Researcher: The target is the DUF4046 domain-containing protein from Clostridium botulinum.

Target sequence: MPSEQKYTDEYLKNIFLNKVHELGRPPKRREVKHGSIIATRFGNGSYAEALRYFGYYKNTKSKAQIKREFEEKLQNSTCIEIYNMVLDGTLKYFPRFFWQDITNQEIVTILKYLFENILQWNIKDIKEKMSSYILPKYKLQSLFSVKFKGSPFAVVNFVYPNMVQEWKLSCTPISYWNKEKAIDVIKVILEKEKVDILTIKQPQLHFILKKYKKTTILQSMFNGSTYNLINSIYPNKYYPWELAGHVPQGFGK

Starting minibinder: SEIRRLLRIVRELMRIAKRQKKEIERAADENGHFTESQFGMFMALSTMLEILDEMEDELDDMED

Here is the predicted structure of the unmutated complex.
Amino acid sequence: MPSEQKYTDEYLKNIFLNKVHELGRPPKRREVKHGSIIATRFGNGSYAEALRYFGYYKNTKSKAQIKREFEEKLQNSTCIEIYNMVLDGTLKYFPRFFWQDITNQEIVTILKYLFENILQWNIKDIKEKMSSYILPKYKLQSLFSVKFKGSPFAVVNFVYPNMVQEWKLSCTPISYWNKEKAIDVIKVILEKEKVDILTIKQPQLHFILKKYKKTTILQSMFNGSTYNLINSIYPNKYYPWELAGHVPQGFGK
Amino acid sequence: SEIRRLLRIVRELMRIAKRQKKEIERAADENGHFTESQFGMFMALSTMLEILDEMEDELDDMED
Repeated sequence: MPSEQKYTDEYLKNIFLNKVHELGRPPKRREVKHGSIIATRFGNGSYAEALRYFGYYKNTKSKAQIKREFEEKLQNSTCIEIYNMVLDGTLKYFPRFFWQDITNQEIVTILKYLFENILQWNIKDIKEKMSSYILPKYKLQSLFSVKFKGSPFAVVNFVYPNMVQEWKLSCTPISYWNKEKAIDVIKVILEKEKVDILTIKQPQLHFILKKYKKTTILQSMFNGSTYNLINSIYPNKYYPWELAGHVPQGFGK
Repeated sequence: SEIRRLLRIVRELMRIAKRQKKEIERAADENGHFTESQFGMFMALSTMLEILDEMEDELDDMED
């Protein structure tokens, strides 16, 4: 009788369940008597399917099923939850198209989470500690490179535009910030002082810069030249001698 | 066996790239910033590691 079953289903189930009792977990195929027959009978030749028949998902899930379940988890996750999974290593990388699909508000949410919750930085900390290293250190190197072009200033300006506006008027050195933002600061100061740009002279400009503690802008970014500063702010409005009564060396055109 | 040989090569390349990336990170941490050159290398190594990691996963799947 070559097609007869030598072992009943009840016998095989008892062998399996007794081994589960003994181990306190589902057994591996090699740990249970007749493991191959159990795989054939209850899993169509797959021991993993036989474990599913007995209700043990964690030890029998296929790679494809694990991947699908994880993708479903990601679909239901917030941007902060995904970011935390990247930080703790649950995800090696952000999901494909994550940075393409994310909104600007979600980017602000992630960056505020980094600065305010992870780093617990106040305004002074941002000014002193923000650098090109921070976003890469915290797994945001792709965001930093692609959206912000590697500029720490661009990041801060995106998240805290009101703070950057306050800094334009502060006494904080601007050597960290680019020349174009230094120009914006000077414009705001000149508007606040109600300066007539057509009549301003070097002594008046220097006094205003000293009043707002921004003389370092002149030295570090404009080589001490009030003409270069004014010409950068208001191009082609002045000849050099109109500000100071002399022409800097190298001008004459 | 061929797949196993390729896996060993990919893993060795990953090990080398991770070590170099870690050295750049350590230098940047000591200085409080990346230089432009260091940031460029950090991004190149990061991209290489993502590619190698995908290759490792594909080769692992083929071995199964």

Modeller: Nothing here is measured; all structures and effects on binding are computed predictions.

Researcher: Is replacing two binder residues, F42Y and M43H, harmful or helpful?

Modeller: Harmful, the prediction suggests. Both replacements make helix 2 more polar, but neither this variant nor the start docks convincingly, so contacts cannot explain the loss. The start remains our reference, the design to beat.

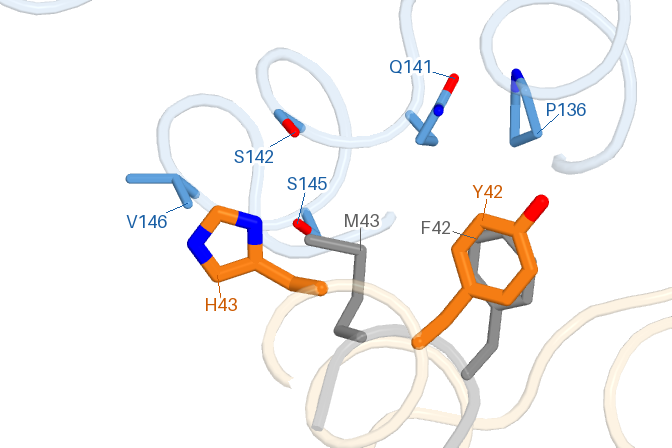
Binder replacements M43H and F42Y with target P136, Q141, S142, S145 and V146; old side chains are gray, new ones orange and target residues blue. Only one of the repeated predictions is pictured each time, with dashes for its possible hydrogen bonds; the text counts only contacts that most of the models share.

Researcher: Would the F34L, D64Y variant bind less well than the reference?

Modeller: No, it is predicted to bind about as well, so the reference stays. Both are loop positions, previously without a reliable placement. L34 now lies against target S132 and Y133, with a backbone hydrogen bond to S132, while Y64 grazes target K28, R29 and Y47. These contacts bring no clear gain.

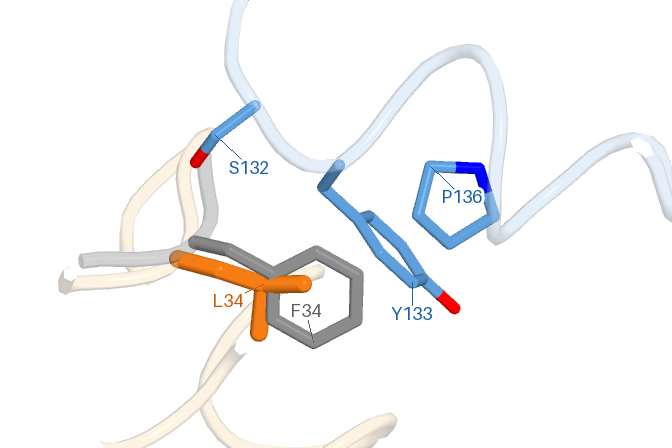
F34L with target S132, Y133 and P136, the old binder overlaid on the new pose.

Researcher: Does D29R impair binding?

Modeller: Yes, predicted binding is impaired, and it is dropped. A negative charge in helix 1 becomes positive, but with neither design reliably placed, the cause is unclear.

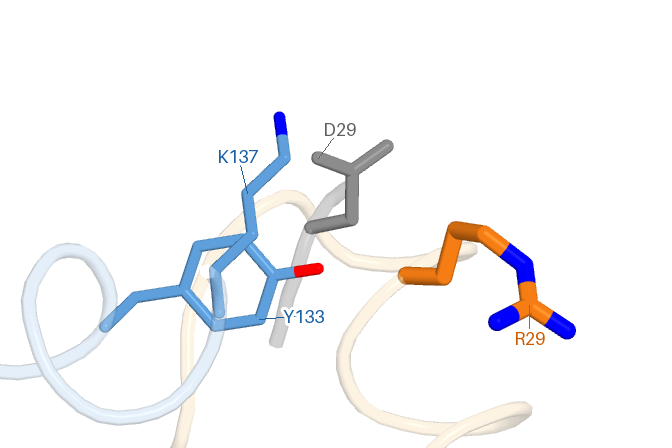
D29R with target Y133 and K137.

Researcher: Tell me whether F39S with L49M leaves binding better or worse.

Modeller: Worse, as modelled, so neither is kept. Helix 2 loses an aromatic ring and trades a branched side chain for a flexible one. Lost hydrophobic surface may matter, though there are no dependable contacts to compare.

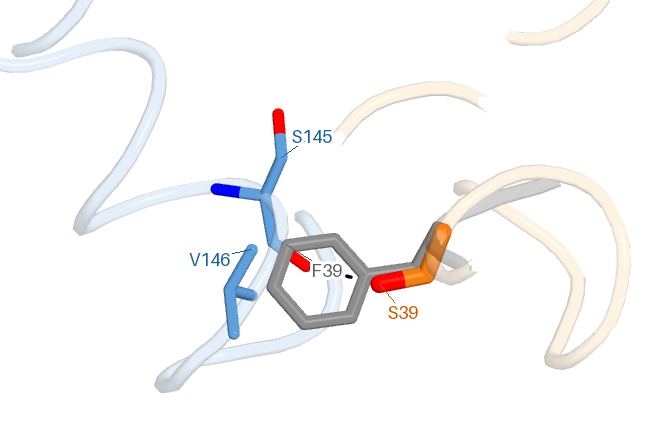
F39S with target S145 and V146, the old binder overlaid on the new pose.

Researcher: Is H33Y with E36P harmful or helpful?

Modeller: Helpful, by prediction, and this becomes the reference. The binder now takes a defined position, although Y33 in the loop only brushes target S131, S132 and Y133, and P36 makes no lasting contact. Proline near the start of helix 2 might steady the neighbouring loop, but this round cannot separate the two replacements.

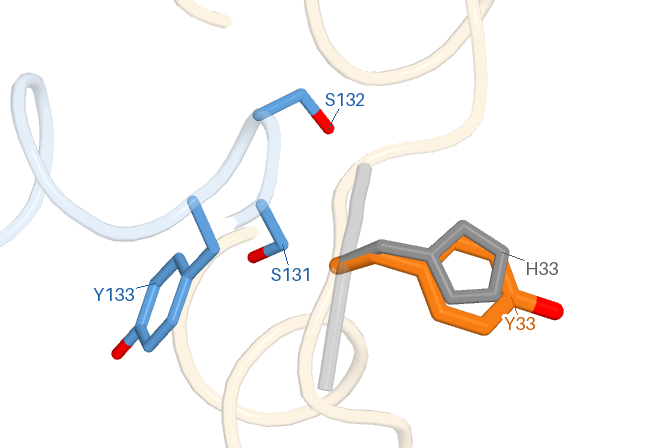
H33Y with target S131, S132 and Y133.

Researcher: Would adding A28D and L49I make it bind less well?

Modeller: Yes, far less well in the model, and both are discarded. In the reference, A28 in helix 1 rests against target Y133, and L49 in helix 2 skims target Y93. The variant has no reliable placement. A carboxylate pressed against an aromatic ring could be costly, as could isoleucine's branching near the helix backbone.

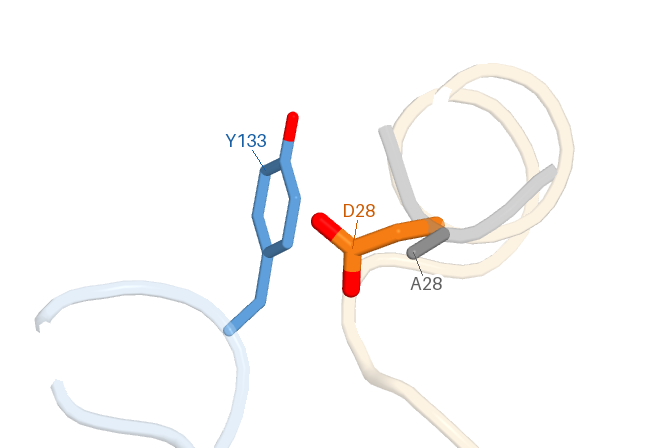
A28D with target Y133, the variant overlaid on the earlier pose.

Researcher: Does F42Y alone impair binding?

Modeller: Yes, computed binding is impaired, so F42 stays. Its ring in helix 2 sits against target P136 and Q141, whereas the tyrosine variant docks uncertainly. The only addition is a hydroxyl, which may be buried without a hydrogen-bond partner or may lack room.

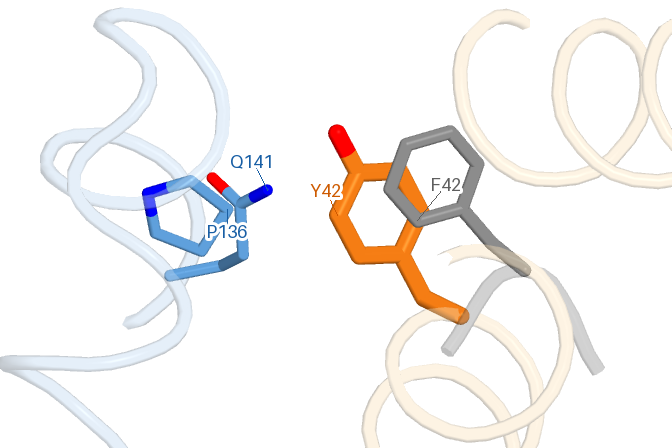
F42Y with target P136 and Q141.

Researcher: Tell me whether F34Y with D64L leaves binding better or worse.

Modeller: Far worse, by prediction, and the pair is dropped. In the reference, loop residue F34 contacts target S132, Y133 and P136, its backbone hydrogen-bonded to S132, and the terminal D64 forms a salt bridge with target K63. The variant loses its defined position. Leucine cannot make that bridge, a plausible cause, but the round isolates neither replacement.

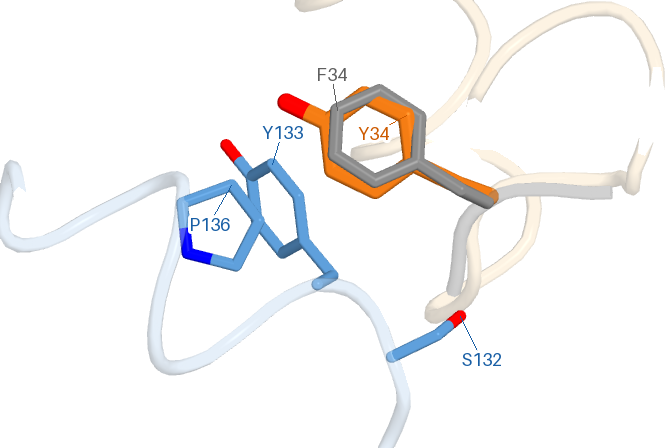
F34Y with target S132, Y133 and P136, the variant overlaid on the earlier pose.

Researcher: Is F42W harmful or helpful?

Modeller: Very harmful, the model suggests, so F42 stays again. Its packing against target P136 and Q141 gives way to uncertain docking. Together with the tyrosine result, this implies a spot suited to phenylalanine, intolerant of extra size or polarity.

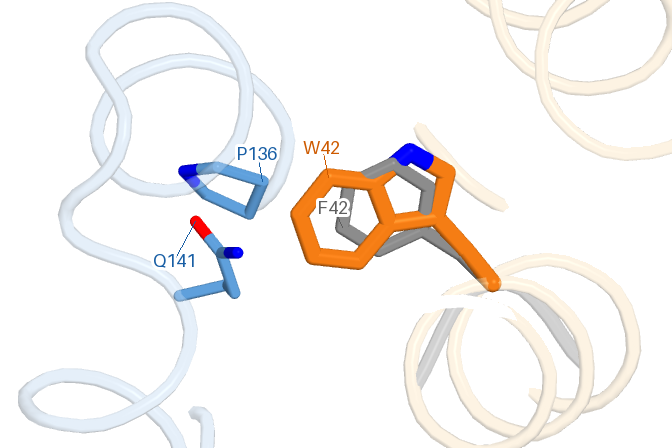
F42W with target P136 and Q141, the variant overlaid on the earlier pose.

Researcher: Would the A28Y, S46Y variant bind less well than the reference?

Modeller: Yes, it is expected to bind far less well, and is set aside. A28 lies against target Y133, while S46 in helix 2 just reaches target Q141; with both tyrosines, no dependable arrangement emerges. A large ring may not fit where alanine's methyl sits, though Y46 could also contribute.

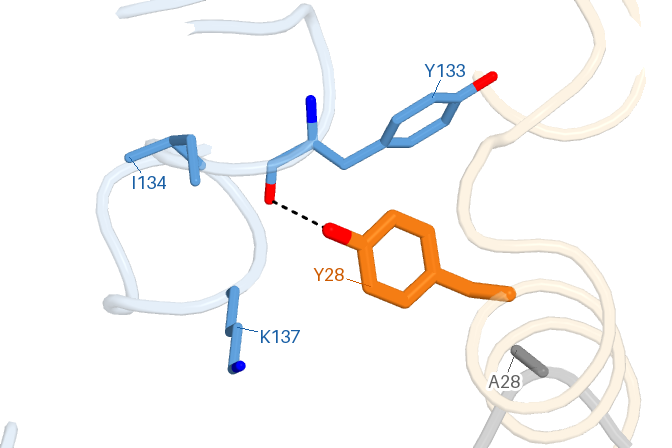
A28Y with target Y133, I134 and K137.

Researcher: Does F39W impair binding?

Modeller: Yes, predicted binding is severely impaired, so F39 is retained. From helix 2 it nestles against target P136, F144 and S145, while the tryptophan variant fails to settle. The larger indole probably fits that surface poorly.

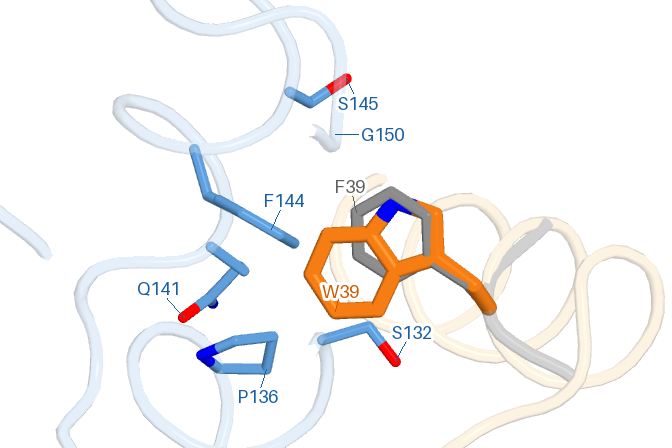
F39W with target S132, P136, Q141, F144, S145 and G150, the variant overlaid on the earlier pose.

Researcher: Tell me whether F39M with D61N leaves binding better or worse.

Modeller: Far worse, as computed, with no trustworthy docking, and the reference stands. Methionine lacks the flat ring that meets target P136 and F144. Late in helix 2, asparagine removes the charge behind D61's salt bridge to target K63. Either loss could matter.

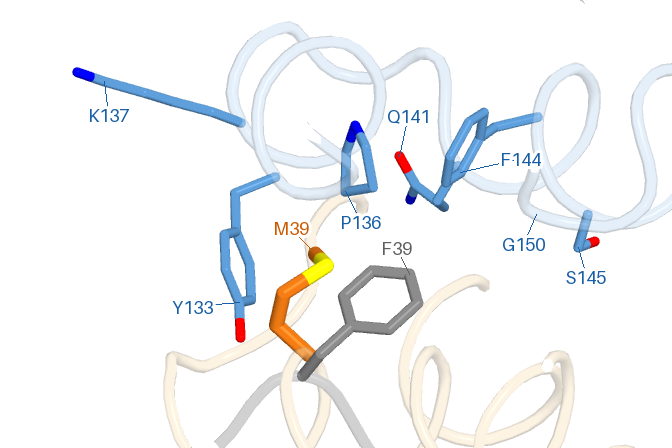
F39M with target Y133, P136, K137, Q141, F144, S145 and G150.

Researcher: Is S46F harmful or helpful?

Modeller: Very helpful, the model suggests, and it joins the reference. Serine scarcely reaches target Q141, whereas phenylalanine lies against both Q141 and target Y93. The ring probably fills a gap, extending the nonpolar face that binder F39 and F42 form along helix 2.

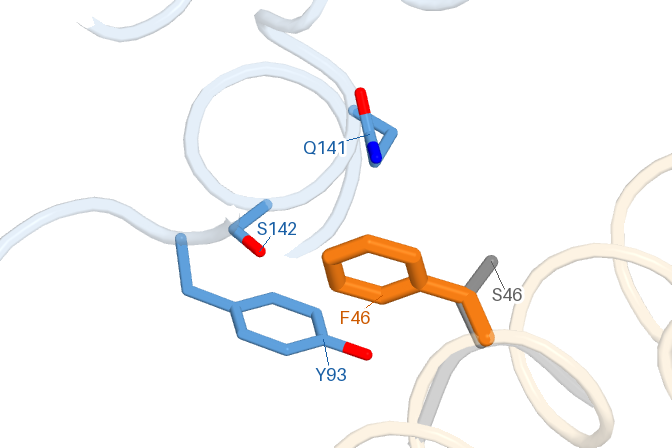
S46F with target Y93, Q141 and S142, the old binder overlaid on the new pose.

Researcher: Would the E25D, D53R variant bind less well than this reference?

Modeller: Yes, far less well by prediction, so both are rejected. E25 in helix 1 only grazes target Y133, but D53 in helix 2 forms a salt bridge with target K92 and both touches and hydrogen-bonds to target Y93. The variant cannot be placed reliably. Arginine facing a lysine is the likelier cause, though shortening E25 is not tested separately.

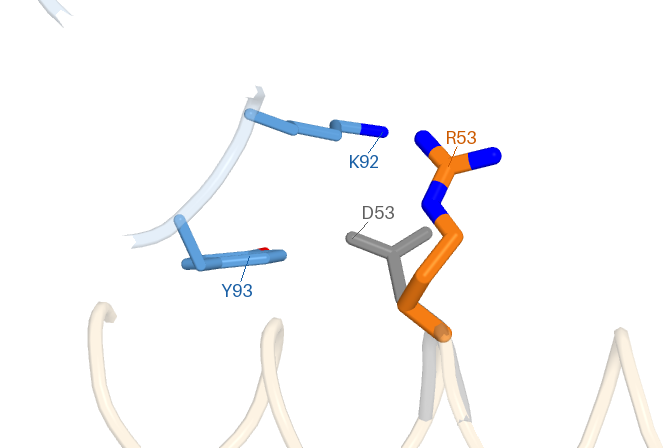
D53R with target K92 and Y93, the variant overlaid on the earlier pose.

Researcher: Does R4H with G32A impair binding?

Modeller: No, modelled binding is about the same, and the reference is unchanged. Position 4 in helix 1 has no persistent target contact either way. Loop position 32 keeps its hydrogen bond to target S131, which uses the backbone. The binder shifts and D61 loses its bridge to target K63, suggesting that bridge is dispensable here.

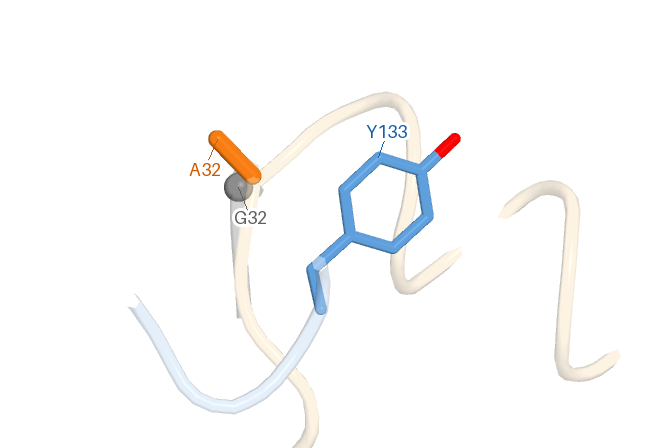
G32A with target Y133, the old binder overlaid on the new pose.

Researcher: Tell me whether F34Y with E50Q leaves binding better or worse.

Modeller: Better, by prediction, and both are kept. Y34 preserves the backbone hydrogen bond to target S132 and the packing against S132, Y133 and P136. Q50 in helix 2 rests on target Y93, as E50 does, but without the charge. These unchanged contacts do not explain the gain or show which replacement earns it. Tyrosine is evidently tolerated at 34, which points to D64L in the earlier pairing, although the background differs.

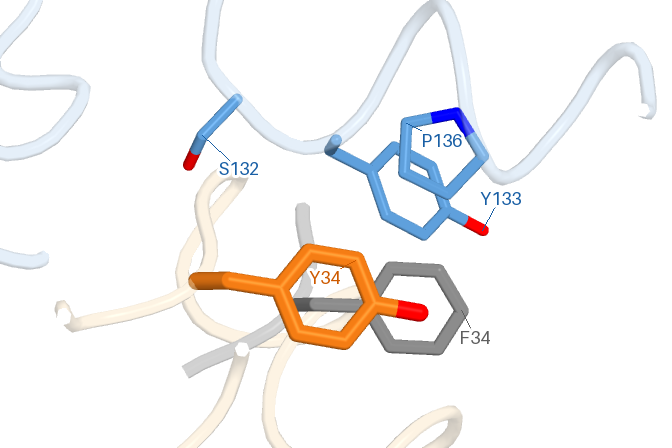
F34Y with target S132, Y133 and P136.

Researcher: Which design comes out best overall?

Modeller: The one carrying H33Y, F34Y, E36P, S46F and E50Q. It is predicted to bind far better than the start, with a confidently modelled interface.

Its sequence: SEIRRLLRIVRELMRIAKRQKKEIERAADENGYYTPSQFGMFMALFTMLQILDEMEDELDDMED

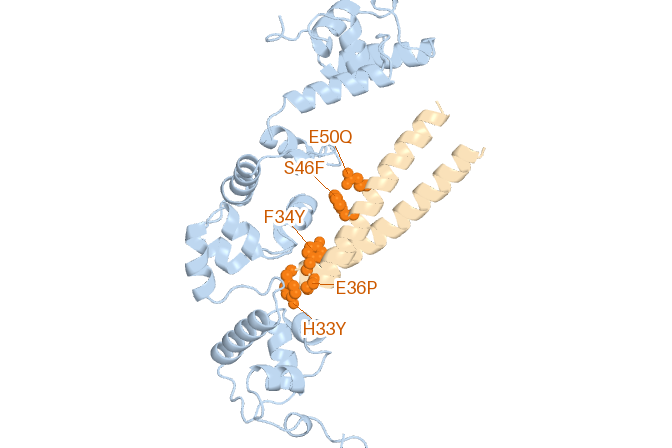
The whole final complex, target pale blue and binder pale orange, with side chains that differ from the start as orange spheres.

Researcher: What does this target want from a binder?

Modeller: The predictions favor a phenylalanine-rich face on helix 2. Binder F39 covers target P136, F144, S145 and G150, F42 meets target P136 and Q141, and F46, the clearest single gain, spans target Y93 and Q141. Binder M43 adds packing against target Q141 and S145.

Around target S131 to Y133, they favor a small residue at binder position 28, an aspartate at 29 hydrogen-bonding to Y133, and a loop offering backbone hydrogen bonds from 32 and 34, with a ring at 34. Binder Y33 with P36, and Y34 with Q50, are supported only as pairs. Acidic binder residues complete the interface: D53, E54 and D64 pair with target K92, R96 and K63, respectively.

The predictions argue most directly against tryptophan at 39 or 42, tyrosine at 42 and arginine at 29. Less certainly, because those replacements come paired, they discourage enlarging A28, removing the ring at 39, reversing the charge at 53 or losing it at 64.